# Side-chain replacements in a minibinder against a Chloroflexota four-helix bundle protein

The target was a four-helix bundle protein from Chloroflexota.

Target sequence: MSDKFVKFEDWEKTVPDFIKKDSLWESLYYRVALYLYDLVWDDCEILQKDFRAKNNVGQVVRSSGGISANMEEAAGRGIGTPDYVRILKISLDEIRETRGWYYRSRHALPSELLEHRFKVIDRLKALVVNTLNSHKGNLGKKK

Starting binder sequence: QPLSRLERAAPETWDRIPGLTDEDKAERLRFVRTVLRISEAFKHFDPDGDDEGFDAILAAAVA

In silico complex, binder last:
């Protein structure tokens, strides 16, 4: 399984230094979100070839891109602020939606690939959920 | 030891917030350090690795 898919460590080596110099790069959840997007990009070549599955391409590209994009916006609001927490929760919503598009795409993707992608998505979700749960203002409160 | 880039960059956004107390800033810095601790706990991110090992490492990092 691991020998068939791009490993996170190998993917990291491909990322240019001008991206790695951003302070947000120090956050694992941000690196994993970018890694997931590149996996989505590759998987969309498969989806594009299936007449029914190609309709999922636009959706999963948008939702998976929204994960890291909202992390960037959240950081811009100031890590640890209420706005940061609110916008990072939007990234969590995009993680959930991306998971849904992979399940809906299961008819056009190999089962080993799906298993790998679900593991990446679910671990990204755990990183973000645990980050949010460590914030004092996120103790189950709505606002 | 020098501050990480994230520890240096985060306070710059706080300085624009009127009325933020020193206690508020300290709490936000502790949160930034929790983000870093989670990130440092996973020297290698391996989705094919043991789920129980992943969960245990994550739980320890946020404790």

All structures and binding effects described here were computed, and none was measured.

## 1. F54Y

F54, in the binder's third helix, packed against target R123, A126 and L127. Replacing it with tyrosine was predicted to diminish binding. Y54 hydrogen-bonded to the R123 backbone but packed only against that residue, suggesting that the polar bond did not repay the lost nonpolar contact.

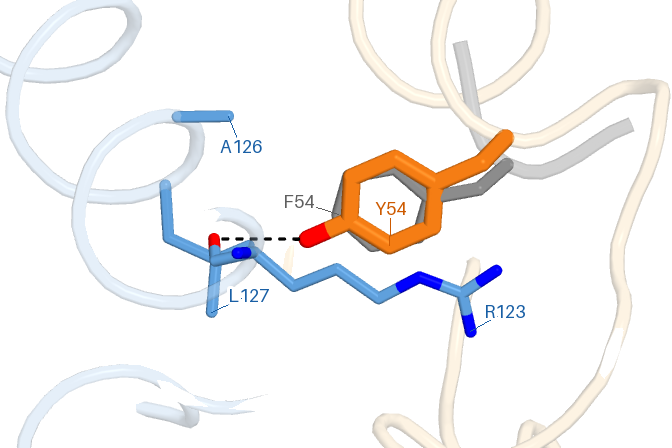
F54Y beside target R123, A126 and L127, with the old side chain in gray, the new in orange and target residues in blue. Throughout, dashed lines are the polar contacts of just the one model drawn; the description keeps to bonds found in a majority of the models.

## 2. I38A

I38, in the binder's second helix, only grazed target L127 and T131. With alanine there, predicted affinity decreased sharply, and no reliable binding arrangement emerged. Such faint contacts do not explain the loss; isoleucine may have supported the binder's own packing.

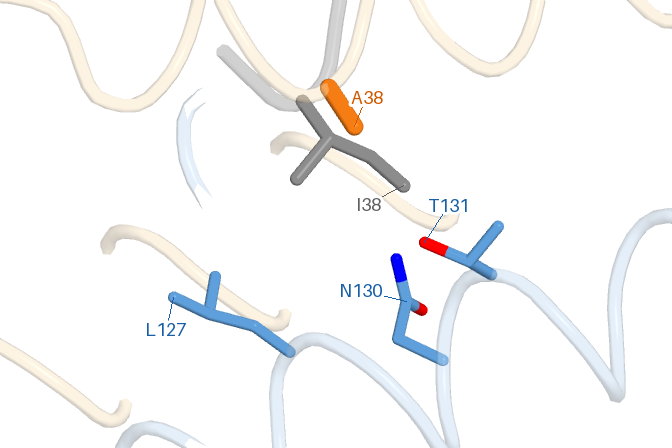
I38A with target L127, N130 and T131.

## 3. L58V

Binder L58, in the third helix, lay against target A126, L127 and N130. The valine design was a poorer predicted binder. V58 retained only N130, probably because its shorter side chain could not reach the adjoining nonpolar surface.

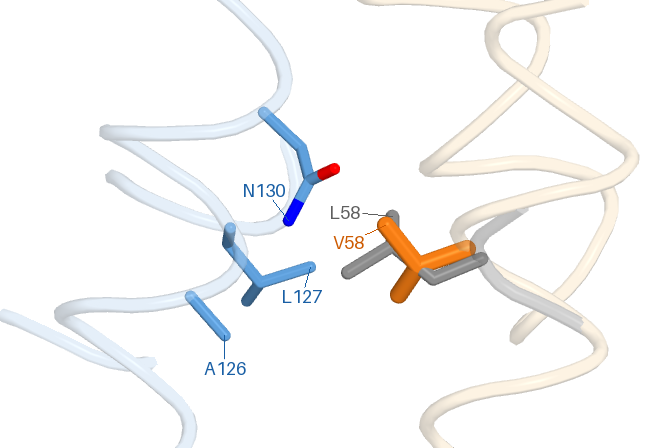
L58V with target A126, L127 and N130.

## 4. F54L

Leucine replaced the binder ring that covered target R123, A126 and L127. This was predicted to destabilize the complex. L54 touched only R123, so hydrophobic character alone appeared insufficient to span the patch.

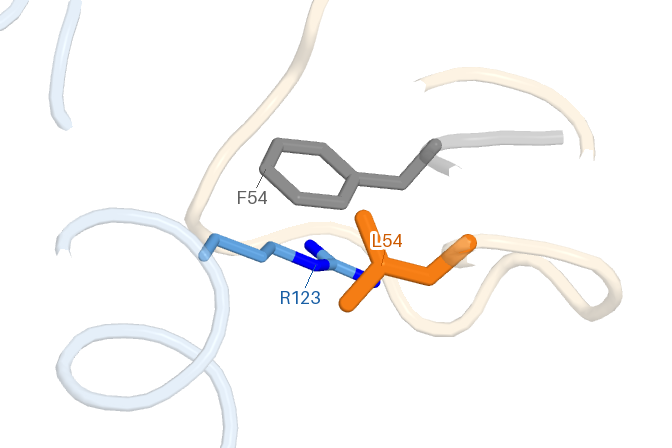
F54L near target R123, with the old binder laid onto the new pose.

## 5. F31Y and I38E

Both replacements fell in the binder's second helix, where F31 contacted target I79, G80, Y84, T131 and H135, and I38 brushed L127 and T131. The design was predicted to bind far more weakly and could not be placed reliably. Burying either a hydroxyl or a carboxylate could be costly, but their effects were not separated.

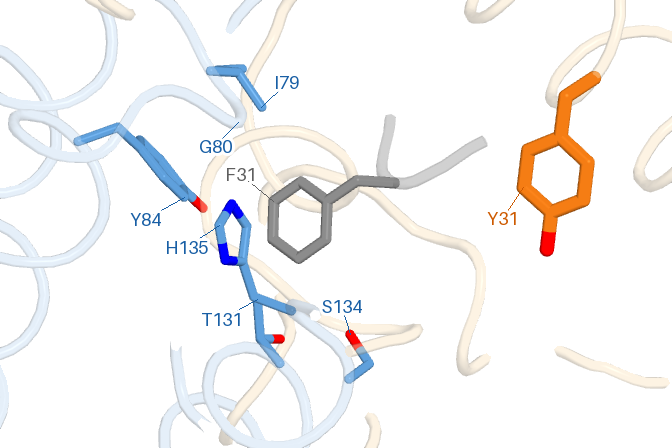
F31Y, laid onto the earlier pose, among target I79, G80, Y84, T131, S134 and H135.

## 6. E27Y and F54Q

Binder E27, in the second helix, scarcely reached target K136, whereas F54 covered R123, A126 and L127. Replacing both left predicted affinity about unchanged. Y27 packed against target H135, N138 and K142, while Q54 packed and hydrogen-bonded with R123 alone. The new contacts may have offset those lost with the phenylalanine.

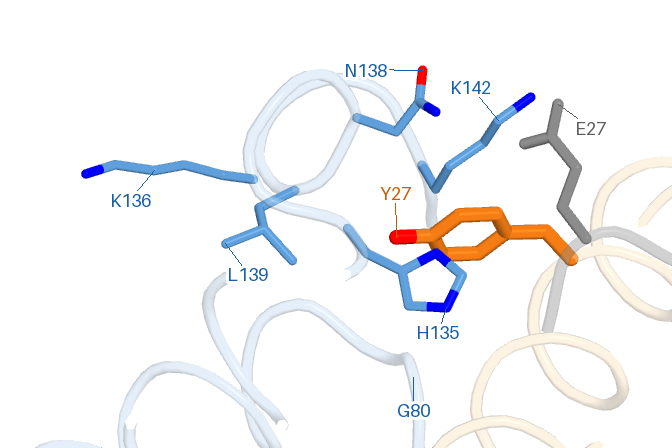
E27Y with target G80, H135, K136, N138, L139 and K142.

## 7. F45M

Methionine replaced F45, a binder loop residue resting on target F8, V32 and R123. Predicted binding stayed much the same. M45 made no persistent target contact, and neighbouring D46 now touched target F8 and E9, despite sharing the latter's charge. The ring therefore seemed dispensable in this loop arrangement.

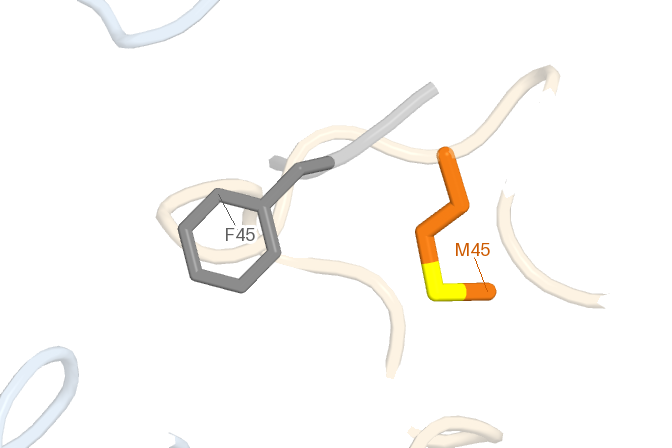
F45M, with the old binder laid onto the new pose and no target residue close enough to draw.

## 8. I38D and D51S

Binder I38 made marginal contact with target L127 and T131, and D51, in a loop, formed a salt bridge with target R123. Together, their replacements were predicted to destabilize the complex severely, leaving its geometry uncertain. A charge at position 38 might have sufficed, so the salt bridge's value remained unresolved.

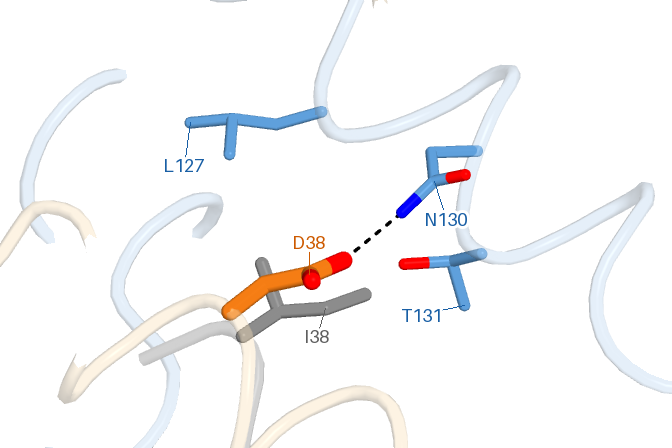
I38D with target L127, N130 and T131.

## 9. P47A and D48F

In the binder's loop, P47 packed against target H116, K119 and V120, while D48 lightly touched S2, H116 and K119. The double replacement gave a much poorer predicted binder with no dependable placement. Losing proline's rigidity or exchanging a small acid for a bulky ring could each have disturbed the loop.

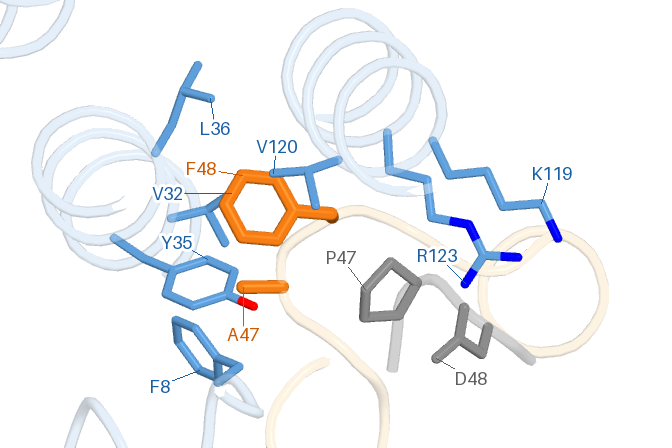
P47A and D48F, laid onto the earlier pose, near target F8, V32, Y35, K119, V120 and R123.

## 10. V32W and F54E

Binder V32, in the second helix, touched target I79, and F54 lay across R123, A126 and L127. With both replaced, predicted affinity decreased greatly, and the model settled on no clear complex. Tryptophan may have crowded the interface, or glutamate may have suited the nonpolar patch poorly.

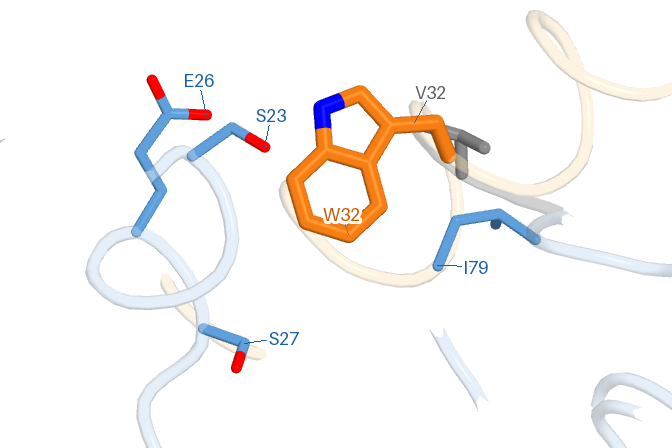
V32W with target S23, E26, S27 and I79.

## 11. E27L and F54D

This design altered binder E27, which skimmed target K136, and F54, which packed on R123, A126 and L127. It was predicted to bind more weakly. L27 reached target K142, and D54 formed a salt bridge with R123 but lost the ring's packing. That trade was a plausible cause, although the pairing prevented firm attribution.

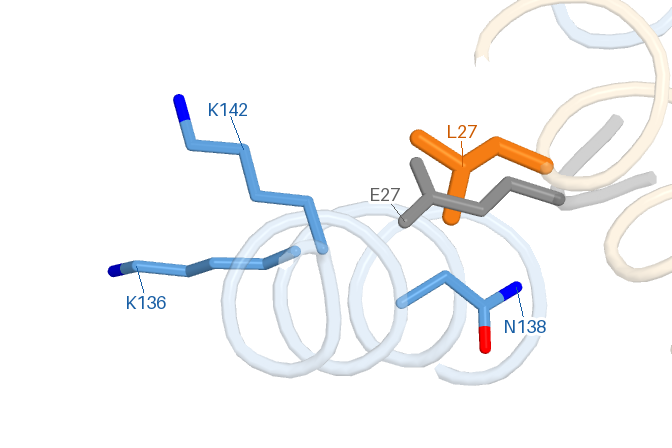
E27L with target K136, N138 and K142.

## 12. H44F

H44, in the binder's loop, packed against and hydrogen-bonded to target E9. Phenylalanine there was predicted to diminish binding greatly, and no trustworthy arrangement was found. Its ring cannot donate a hydrogen bond to a carboxylate, which may have contributed.

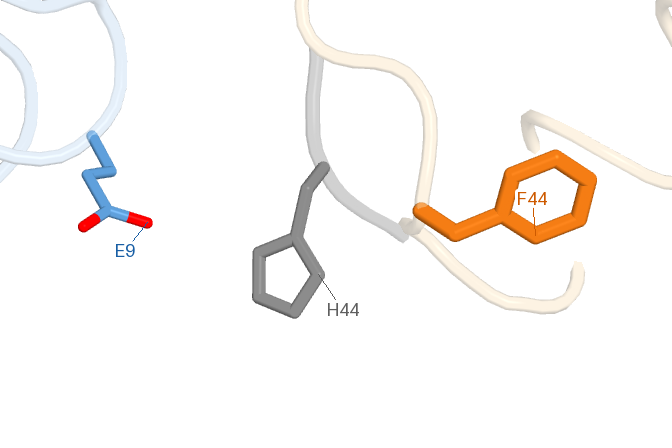
H44F beside target E9.

## 13. I38R

Arginine replaced binder I38, at the fringe of target L127 and T131. The design was a far poorer predicted binder, without a credible docking position. Designs with a small, acidic or basic residue here had all lost heavily, consistent with a need for nonpolar bulk.

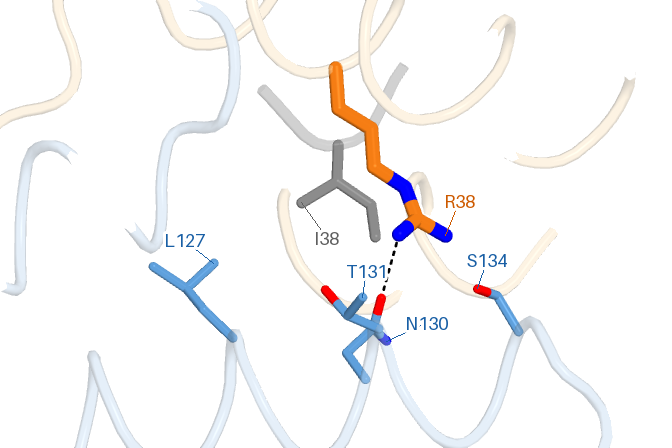
I38R with target L127, N130, T131 and S134.

## 14. R5A and F54Y

R5, in the binder's first helix, hydrogen-bonded to the backbones of target K20 and K21, packed on K21, S23 and E26, and formed a salt bridge with E26. F54 contacted target R123, A126 and L127. Predicted affinity decreased when both were replaced. A5 kept only S23 packing and a backbone bond to E26; Y54 bonded to the R123 backbone and retained L127 but lost A126. Because F54Y alone was also unfavourable, the arginine's contribution remained unclear.

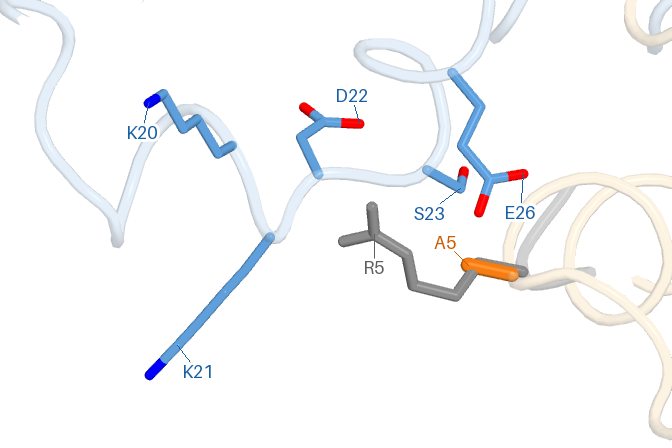
R5A with target K20, K21, D22, S23 and E26.

## 15. R28S

Binder R28, in the second helix, lay against G80 and T81 in a target loop. Serine in its place was predicted to boost binding greatly, and this design became the baseline. S28 hydrogen-bonded to the backbone of target I79, while binder I17, L20 and D24 gained contacts with target R77, T81 and P82, respectively. Although some packing was lost elsewhere, the smaller side chain probably let the binder settle closer around this loop.

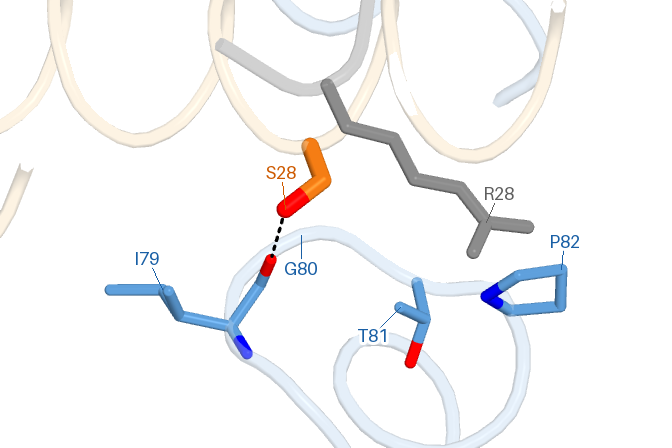
R28S with target I79, G80, T81 and P82.

## 16. S4R and L58I

Binder S4, near the N-terminus, hardly touched target E26, and L58 packed against A126, L127 and N130. Replacing both had little effect on predicted affinity, so the R28S baseline stood. R4 remained marginal to E26, and I58 lost L127 but kept A126 and N130. Isoleucine's extra carbon may have preserved useful reach that valine lacked.

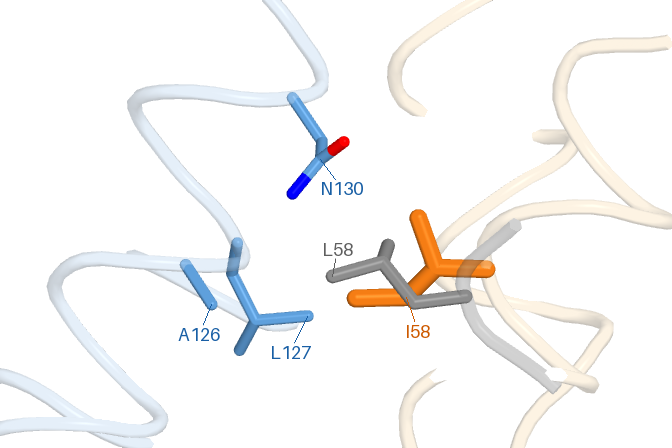
L58I with target A126, L127 and N130.

## 17. E27D and P47F

In the baseline, binder E27 grazed target G80 and H135, while P47 packed on target F8 and hydrogen-bonded through its backbone to R123. The two replacements were predicted to stabilize the complex and were carried forward. D27 packed on target L139 and bonded to the G140 backbone. F47 kept proline's contacts and added packing against target V32, R123 and L127, while binder R30 gained a bond to the target N138 backbone. Better filling of a nonpolar patch and new polar contacts may both have helped; neither replacement was tested alone.

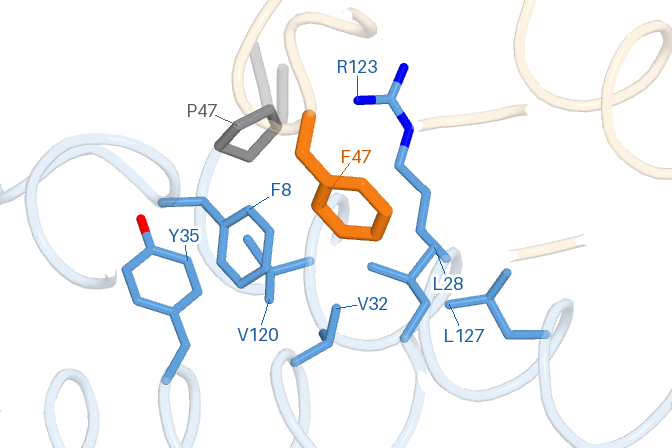
P47F among target F8, L28, V32, Y35, V120, R123 and L127.

## 18. F31L

Leucine replaced binder F31, which sat among target I79, G80, Y84, T131 and H135. The design was predicted to bind about as tightly as the baseline and was not adopted. L31 contacted the same residues, suggesting that this site did not require an aromatic ring.

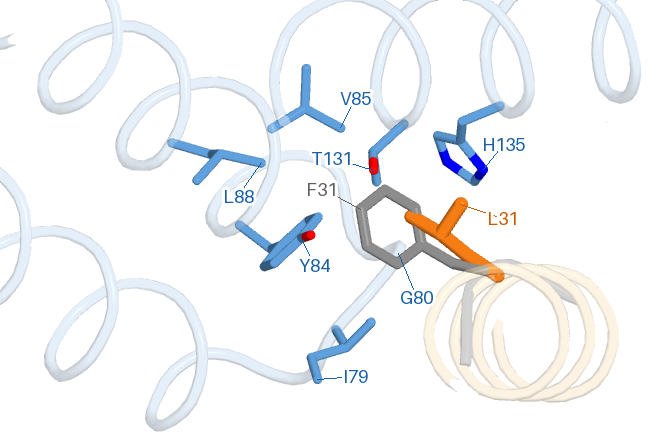
F31L with target I79, G80, Y84, V85, L88, T131 and H135.

## The final design and the target's preferences

Design 17, carrying E27D, R28S and P47F, was the best overall and was predicted to bind far more tightly than the starting design.

Final binder sequence: QPLSRLERAAPETWDRIPGLTDEDKADSLRFVRTVLRISEAFKHFDFDGDDEGFDAILAAAVA

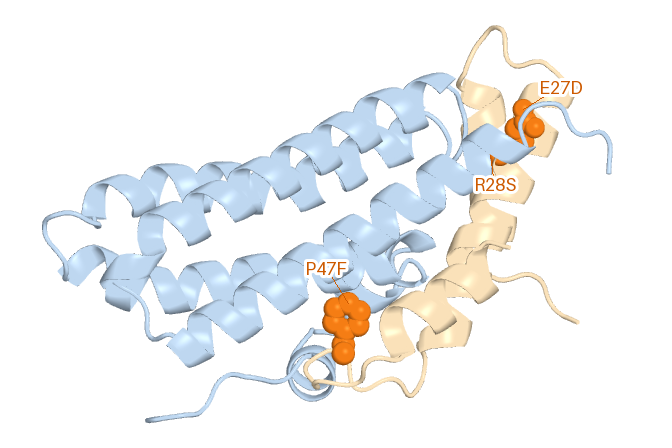
The final complex, with the target in pale blue, the binder in pale orange and side chains that differ from the start as orange spheres.

The predictions favoured a close approach to the target's loop around I79, with a small hydrogen-bonding serine at binder position 28 and phenylalanine or leucine at 31. Along the target helix bearing R123, A126 and L127, they favoured phenylalanine at binder position 54 and a side chain of leucine's size at 58. As a pair, they favoured aspartate at 27, bonding to the target G140 backbone, and phenylalanine at 47, against target F8, V32 and L127. Binder R5 and S39 supplied polar contacts around target E26, although their individual worth was not established.

The predictions argued against shrinking or charging binder I38, despite its faint target contact, and against phenylalanine at 44, although H44 made no notable target contact in the final model. They also disfavoured valine at 58 and, in general, giving up the packing of F54 for a polar bond to target R123.